Editing a minibinder against a phosphatase

A tryptophan lies on a strand of the target phosphatase, near glycines and leucines that offer a surface for nonpolar side chains. The surrounding site is rich in arginine and includes a loop bearing a proline and a methionine.

Target sequence: MTTTPAEAGGSNVPPDRPRPRMEIRNRQTAGLTFRADPWAARKAGAQATATVRAWGYAHLDEPDLETAVRRLVDAAVADGGKRISVHLADQDHRILAVALSHVAGAAPDEGAVLTELAALRTVVGCGSDVGPDGRRVWALLDAAPPRRRAQEV

Starting minibinder, 91 residues: MKVYKAEVRGRELYIRIYFSSKTGRIYFVTVEDADGRYILAAYISDGRLKFFPINDPFISGSVEVDEDISAEEAFEIVEEILEQYFEFLER

Structure prediction before any mutation:
């Protein structure tokens, strides 16, 4: 006698769907600081590229990263403060870049910077907000080669 | 784009789920608080929903998902991740 258990919703077997988990990981990060002047974007772009290169990403689109960081910093400098912070984080074959203006104030038109960032080939997502520490503009860049998923065996 | 309102550990949050116009699949998710500040973002890649907090770049996570996951399923996952994230911050 053979009986095949149904996998319908009446099964007594516990669900086997994995639960989502958030974990602290030892991720490479860097914090950079610049004077908020006409040279900040160029310096930040170059330093960000060198930092991420040192993390060993073989397939990083360095021109996209440099351009993204320049746009982030230009947006932060436009707030009119004295210094800019740039934070970089290794996010599992993605690079998060954040610029902070350190100026609490009015929000200029963020649509232009977000449009420019979204146009970059490797930018997966971007955003801008204002908080207690000033304007924050961020972008997430793809640093892994594109791979088509093979059909499972 | 679909927007879900959630309350997680006393915080009012807005979860925005974005769809590819080419495939109709979810490609990006953002979480903002009531003041419009970004808390966390997520994307789908390699059969996983991968998430990262905007303010805490050393924290990340992922979970296996179908790449055609529904917005409601993605929302439920992100809500659970937000619960874990805020619990971590309170330590």
């Amino acid at each position: 006698m053979t009986t095949t258990p149904a996998e319908a919703g009446g099964s007594n077997v516990p669900p086997d769907r994995p639960r989502p988990r958030m974990e602290i990981r030892n991720r490479q990060t860097a914090g950079l600081t610049f004077r908020a002047d006409p040279w900040a974007a160029r310096k930040a772009g170059a330093q960000a590229t060198a930092t991420v290169r040192a993390w060993g990403y073989a397939h990083l689109d360095e021109p996209d990263l440099e351009t993204a960081v320049r746009r982030l910093v230009d947006a932060a400098v436009a707030d009119g403060g004295k210094r800019i912070s740039v934070h970089l984080a290794d996010q599992d074959h993605r690079i998060l870049a954040v610029a902070l203006s350190h100026v609490a104030g009015a929000a200029p038109d963020e649509g232009a910077v977000l449009t420019e960032l979204a146009a970059l080939r490797t930018v997966v997502g971007c955003g801008s907000d204002v908080g207690p520490d000033g304007r924050r503009v961020w972008a997430l860049l793809d640093a892994a080669p594109p791979r088509r998923r093979a059909q499972e065996v | 784009m679909k927007v879900y309102k959630a309350e997680v550990r006393g915080r009012e949050l807005y979860i925005r789920i974005y769809f590819s116009s080419k495939t109709g699949r979810i490609y990006f998710v953002t979480v903002e608080d009531a003041d419009g500040r970004y808390i966390l973002a997520a994307y789908i890649s390699d059969g996983r929903l991968k998430f990262f907090p905007i303010n805490d770049p050393f924290i990340s996570g992922s979970v296996e998902v179908d790449e055609d996951i529904s917005a409601e399923e993605a929302f439920e996952i992100v809500e659970e991740i937000l619960e874990q994230y805020f619990e971590f911050l309170e330590r």

That tryptophan, target W138, initially meets binder F28, Y38 and I54. The binder's helix covers target P20 and M22, while binder F58 and S60 pair backbone to backbone with a target strand. None of these binders was made or assayed, so all structures and effects on binding are predictions.

What happens when the starting binder takes Y43W and S60I together? The pair is predicted to be strongly deleterious. Binder Y43 had rested against target R94 and L140, while S60 hydrogen-bonded to target R27 and the backbone of E23. Isoleucine lacks serine's hydroxyl and tryptophan adds bulk, but the variant cannot be placed reliably, and this round does not separate the edits.

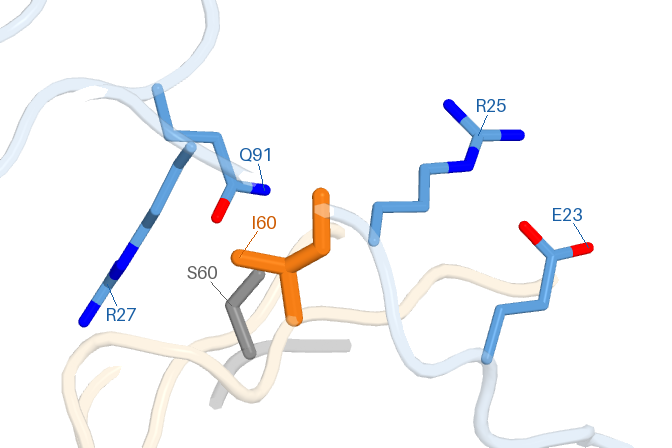
Binder S60I is shown near target E23, R25, R27 and Q91, with the old side chain gray, the new one orange and target residues blue. Here and below, any dashes link polar atoms that lie close in one sampled model; a bond that most other predictions lack is treated as absent in the text.

How does F88V in the binder's helix fare? It is predicted to diminish binding greatly. The phenylalanine had leaned on target I24, and with valine no dependable complex emerges. A short, branched side chain may both lose reach and suit the helix poorly.

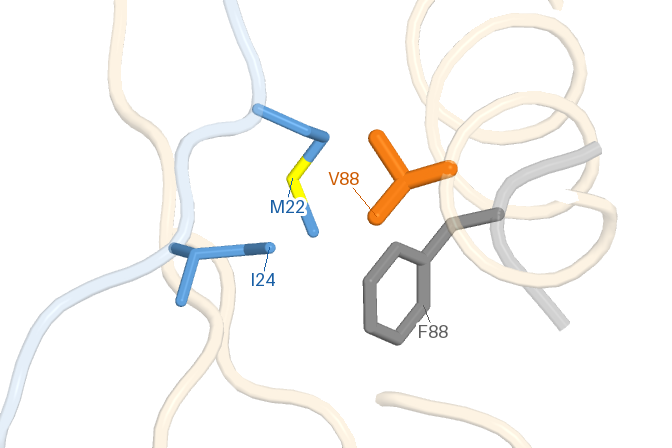
Binder F88V is shown with target M22 and I24.

What does F28S do in the binder's third strand? A large loss of binding is predicted. The ring had covered target V124, G125 and W138, whereas the variant has no trustworthy placement. Small, polar serine probably cannot fill the space over the glycine and beside the tryptophan.

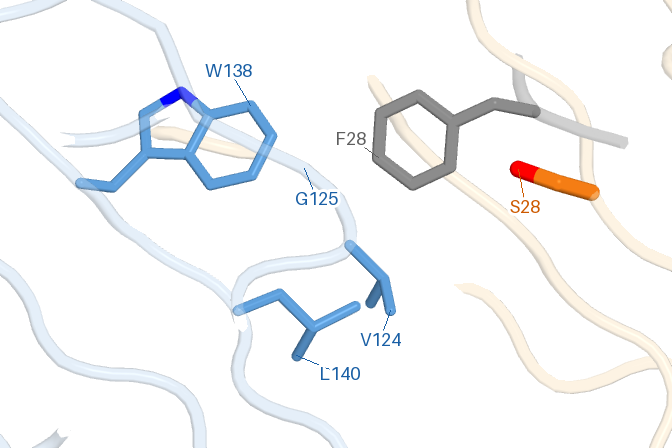
Binder F28S appears beside target V124, G125, W138 and L140.

And I54L, in a binder loop? This edit is predicted to be beneficial and is carried forward. Isoleucine lay against target R136 and W138; leucine keeps the W138 contact and forms a backbone hydrogen bond to R136. Binder R48 gains a salt bridge to target E23, and binder F58 and S60 now pair with the backbones of target R27 and R25. Different branching may let the loop settle, although binder F28 and I81 lose some packing.

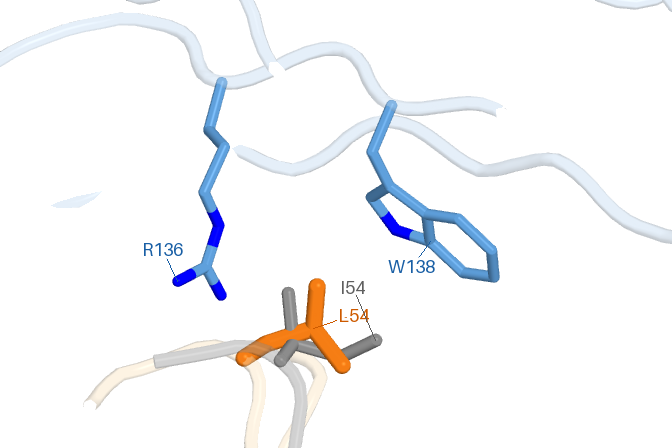
Binder I54L is drawn with target R136 and W138.

With L54 in place, what follows from I59H and Y85I? Together they are predicted to diminish binding sharply. Binder I59, in the sixth strand, had nestled against target I24, while Y85 in the helix only grazed target M22. No reliable complex remains, and either edit could be responsible.

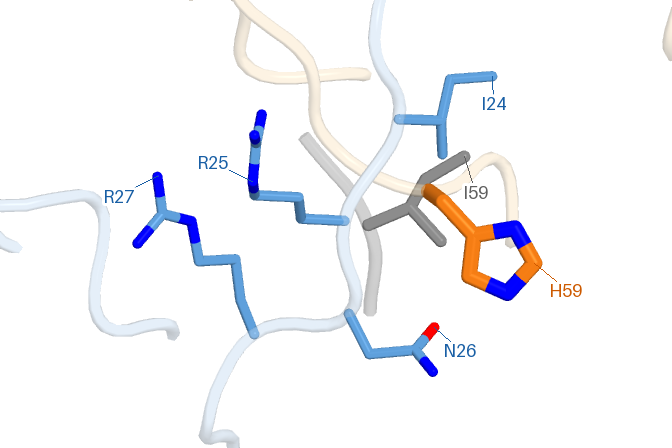
Binder I59H, laid onto the earlier design's pose, is shown with target I24, R25, N26 and R27.

What is the effect of Y38F in a binder loop? It is predicted to be deleterious. Either ring lies across target G127, S128, D129 and W138, with backbone hydrogen bonds to D129 and R136. These contacts do not explain the preference for tyrosine.

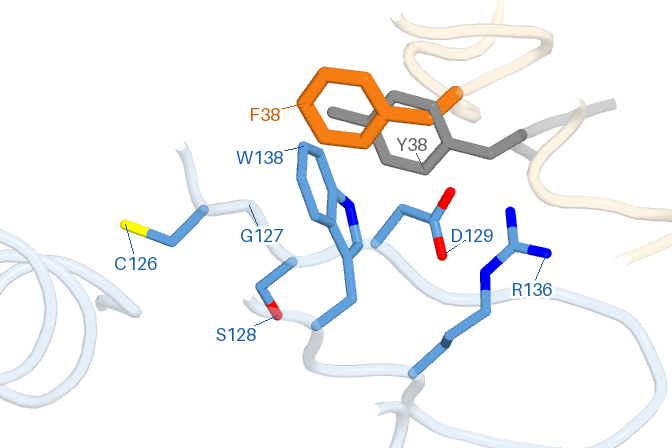
Binder Y38F appears with target C126 through D129, R136 and W138.

How do G61H and Y85W compare with the best design so far? They are predicted to diminish binding. Binder G61, in the sixth strand, had skimmed target E23, and binder Y85 had skimmed target M22. Both new rings press against M22, while binder F51 loses it, so they may displace a more useful contact.

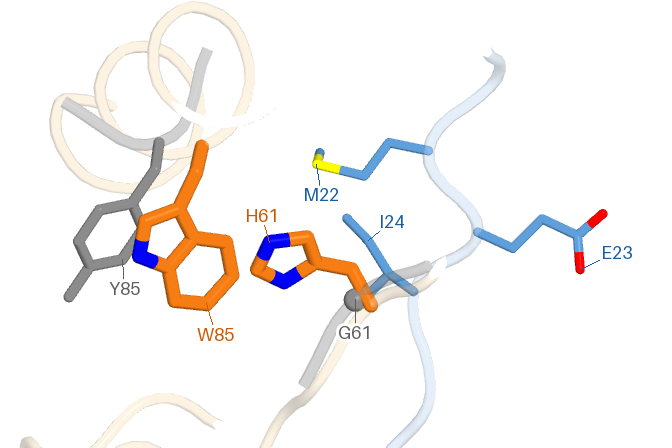
Binder G61H and Y85W are shown with target M22, E23 and I24.

What if the binder's helix takes I81F? The edit is predicted to be highly deleterious. Isoleucine hardly reached target M22, whereas phenylalanine contacts both P20 and M22. However, binder F51 loses M22, and the links from binder R48 and L54 to target E23 and R136 disappear. The added bulk seems to disturb the wider fit.

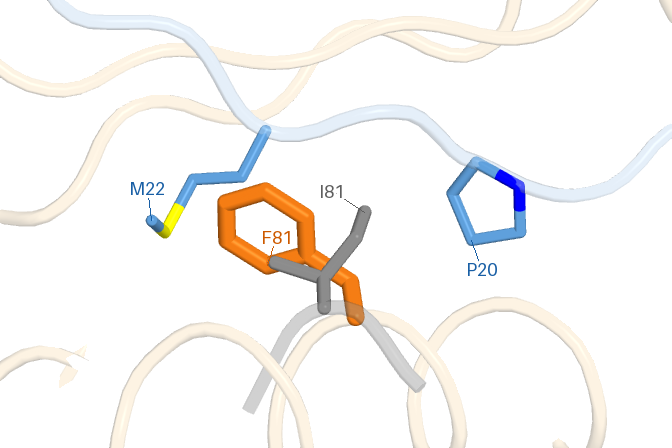
Binder I81F is drawn beside target P20 and M22.

How does F52Y in the binder's fifth strand turn out? Predicted binding diminishes steeply. Phenylalanine sat among target Q91, L96 and L140. Tyrosine hydrogen-bonds to the Q91 backbone and trades L96 for R94, while binder Y43 loses its bond to that backbone and binder K50 its salt bridge to target D92. Accommodating the hydroxyl apparently costs more than it returns.

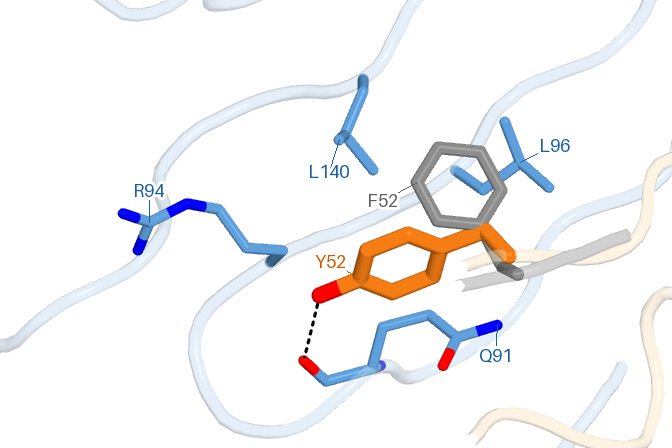
Binder F52Y appears among target Q91, R94, L96 and L140.

What comes of combining R37E and S60N? The combination is predicted to be severely deleterious, leaving no credible bound arrangement. Binder loop residue R37 had only brushed target D129 through G131 and R136, while binder S60 bonded to target R27 and the R25 backbone. Glutamate might repel D129, or asparagine might fit the paired strands poorly.

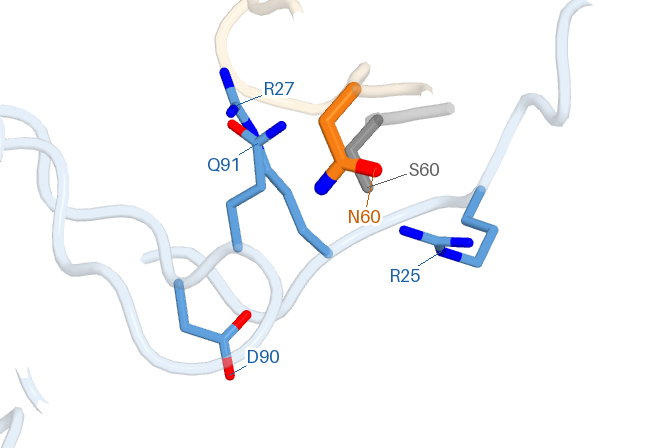
Binder S60N is shown with target R25, R27, D90 and Q91.

Where do F51Y and F88K lead? They are predicted to diminish binding. In the binder's fifth strand, tyrosine keeps phenylalanine's contact with target M22, adding P20 and a hydrogen bond to the R21 backbone. Binder K88 gives up target I24 and scarcely meets M22. Binder I59 also loses I24, and binder F58 its pairing with target R27, so the losses may outweigh the gains.

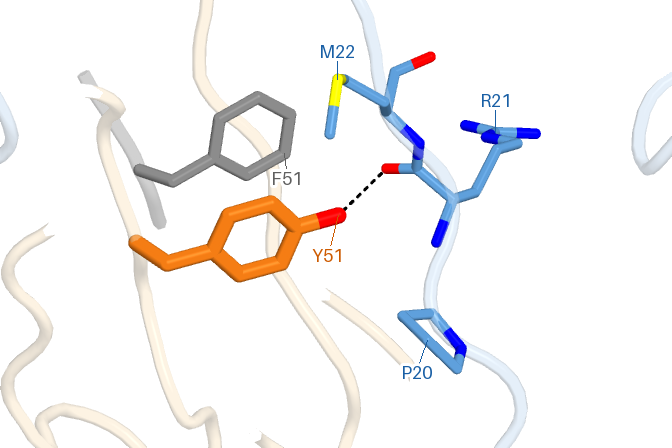
Binder F51Y is drawn with target P20, R21 and M22.

What does Y85I do alone? It is predicted to be strongly deleterious, enough to account for the earlier result with I59H. The variant cannot be positioned with confidence, which tyrosine's faint contact with target M22 does not explain. An aromatic ring here may support the binder's own fold, since the tryptophan variant still yielded a modelled complex.

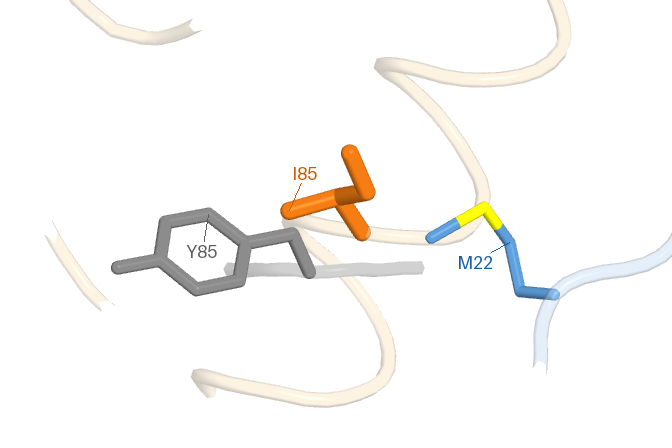
Binder Y85I appears next to target M22.

How does the binder respond to S45E and F58H? The pair is predicted to boost binding and joins L54 in the best design so far. In the fourth strand, S45 had no lasting partner; glutamate forms a salt bridge with target R94, though it approaches the like-charged D92. Binder H58, in a loop, retains backbone pairing with target R27 and turns packing against T29 into a hydrogen bond. Either polar match could supply the gain.

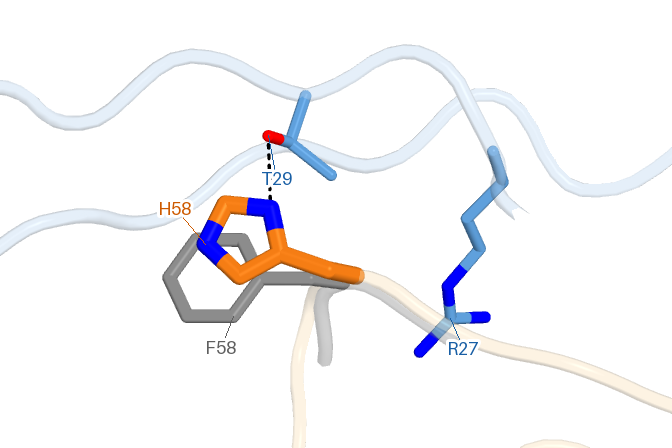
Binder F58H is shown beside target R27 and T29.

What results from Y38F with V63P? A large drop in binding is predicted. Binder F38 keeps tyrosine's contacts, but binder position 63 moves from target M22 to P20, the binder shifts, and its R48 loses target E23. Proline lacks a backbone NH and may distort the sixth strand, though Y38F was already unfavorable alone.

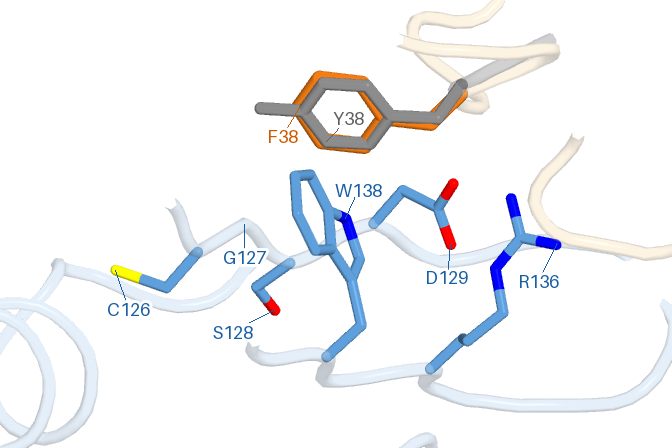
Binder Y38F is drawn near target C126 through D129, R136 and W138.

What about Y43W on its own? It is predicted to be beneficial and is kept. Tryptophan gives up tyrosine's hydrogen bonds to target Q91 but stays against R94 and L140, where a broad ring may fit well. Binder D46 gains a salt bridge to target R147, and binder P57 engages target Q91 and L96, although binder F88 leaves target I24. This casts suspicion on S60I in the first round, though the surrounding design has since changed.

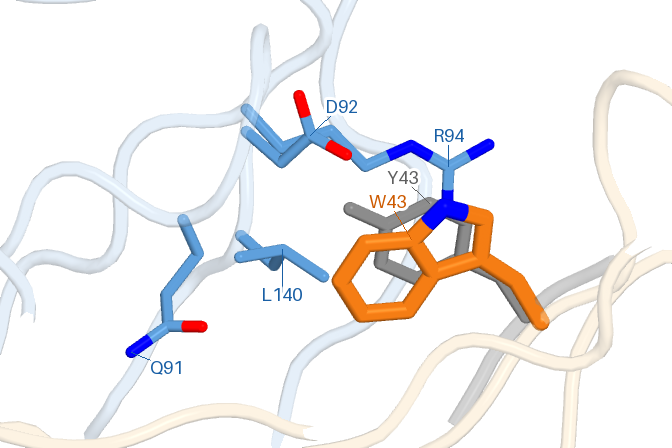
Binder Y43W appears with target Q91, D92, R94 and L140.

How does I59E fare in this design? It is predicted to diminish binding greatly. Binder I59 had a backbone hydrogen bond to target Q91; glutamate instead meets target I24 and bonds through its backbone to R27. The binder shifts, shedding the new contacts of its D46 and P57. Isoleucine may help keep this strand aligned.

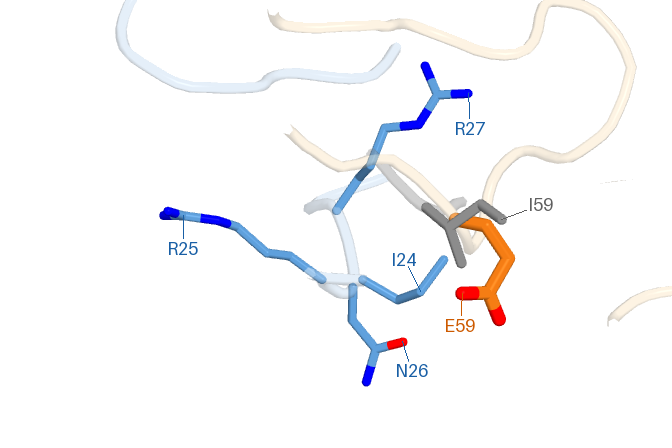
Binder I59E is shown along target I24, R25, N26 and R27.

What does H58S do in the binder's loop? It is predicted to be neutral, so histidine stays. Serine loses target T29 but preserves backbone pairing with R27, against which binder S60 now rests. The backbone bond may matter more here than the ring.

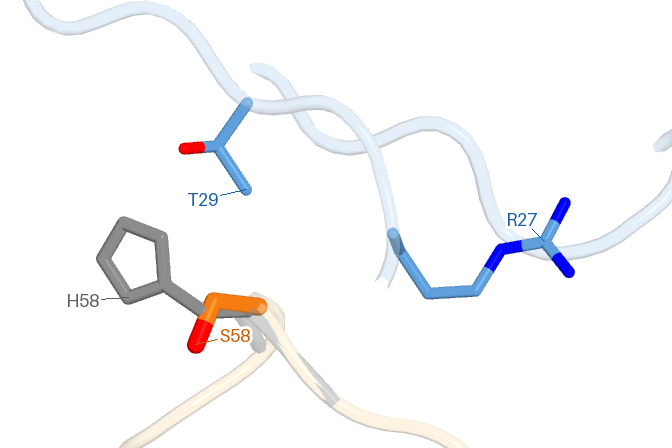
Binder H58S is drawn with target R27 and T29.

And K5L, in the binder's first strand? The predicted effect is neutral, and the edit is not kept. Neither lysine nor leucine has a persistent target contact, which probably explains the indifference.

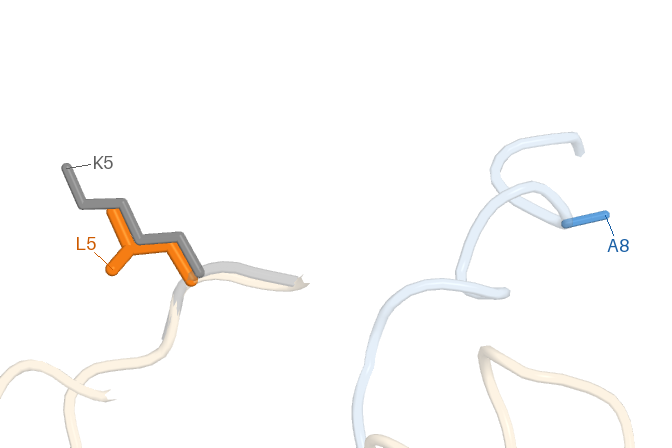
Binder K5L is shown with target A8.

The best design overall carries Y43W, S45E, I54L and F58H. It is predicted to bind far better than the start, with a confidently modelled interface.

Final sequence: MKVYKAEVRGRELYIRIYFSSKTGRIYFVTVEDADGRYILAAWIEDGRLKFFPLNDPHISGSVEVDEDISAEEAFEIVEEILEQYFEFLER

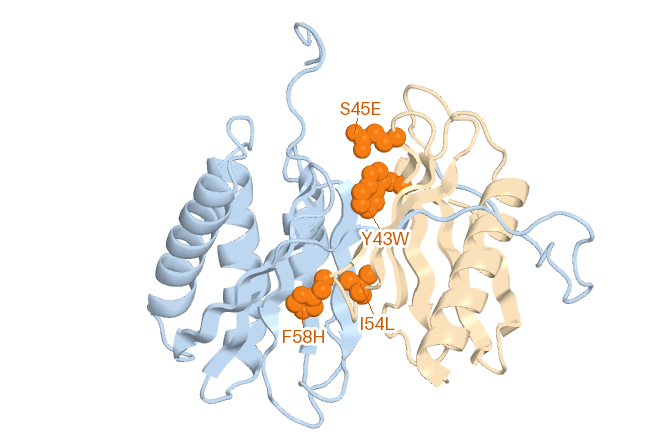
The whole final complex shows the target in pale blue and the binder in pale orange, with side chains that differ from the start as orange spheres.

The predictions favor nonpolar cover for the target's sheet: binder F28, Y38 and L54 around target W138, binder F52 on target L96 and L140, and binder W43 against target R94 and L140. They also favor backbone pairing of binder positions 58, 60 and 62 with target R27, R25 and E23, with histidine or serine at 58, isoleucine at 59 and serine at 60. Around the rim, binder D46, E76, E80 and E87 meet target arginines, while binder R48 and K50 meet target E23 and D92.

Near target M22, the predictions favor keeping binder F51, V63, I81, Y85 and F88. They argue against crowding that methionine, swapping the aromatic rings at binder 85 or 88 for branched side chains, shrinking binder F28, adding a hydroxyl to F52 or removing one from Y38, and putting glutamate at 59 or, less certainly, proline at 63.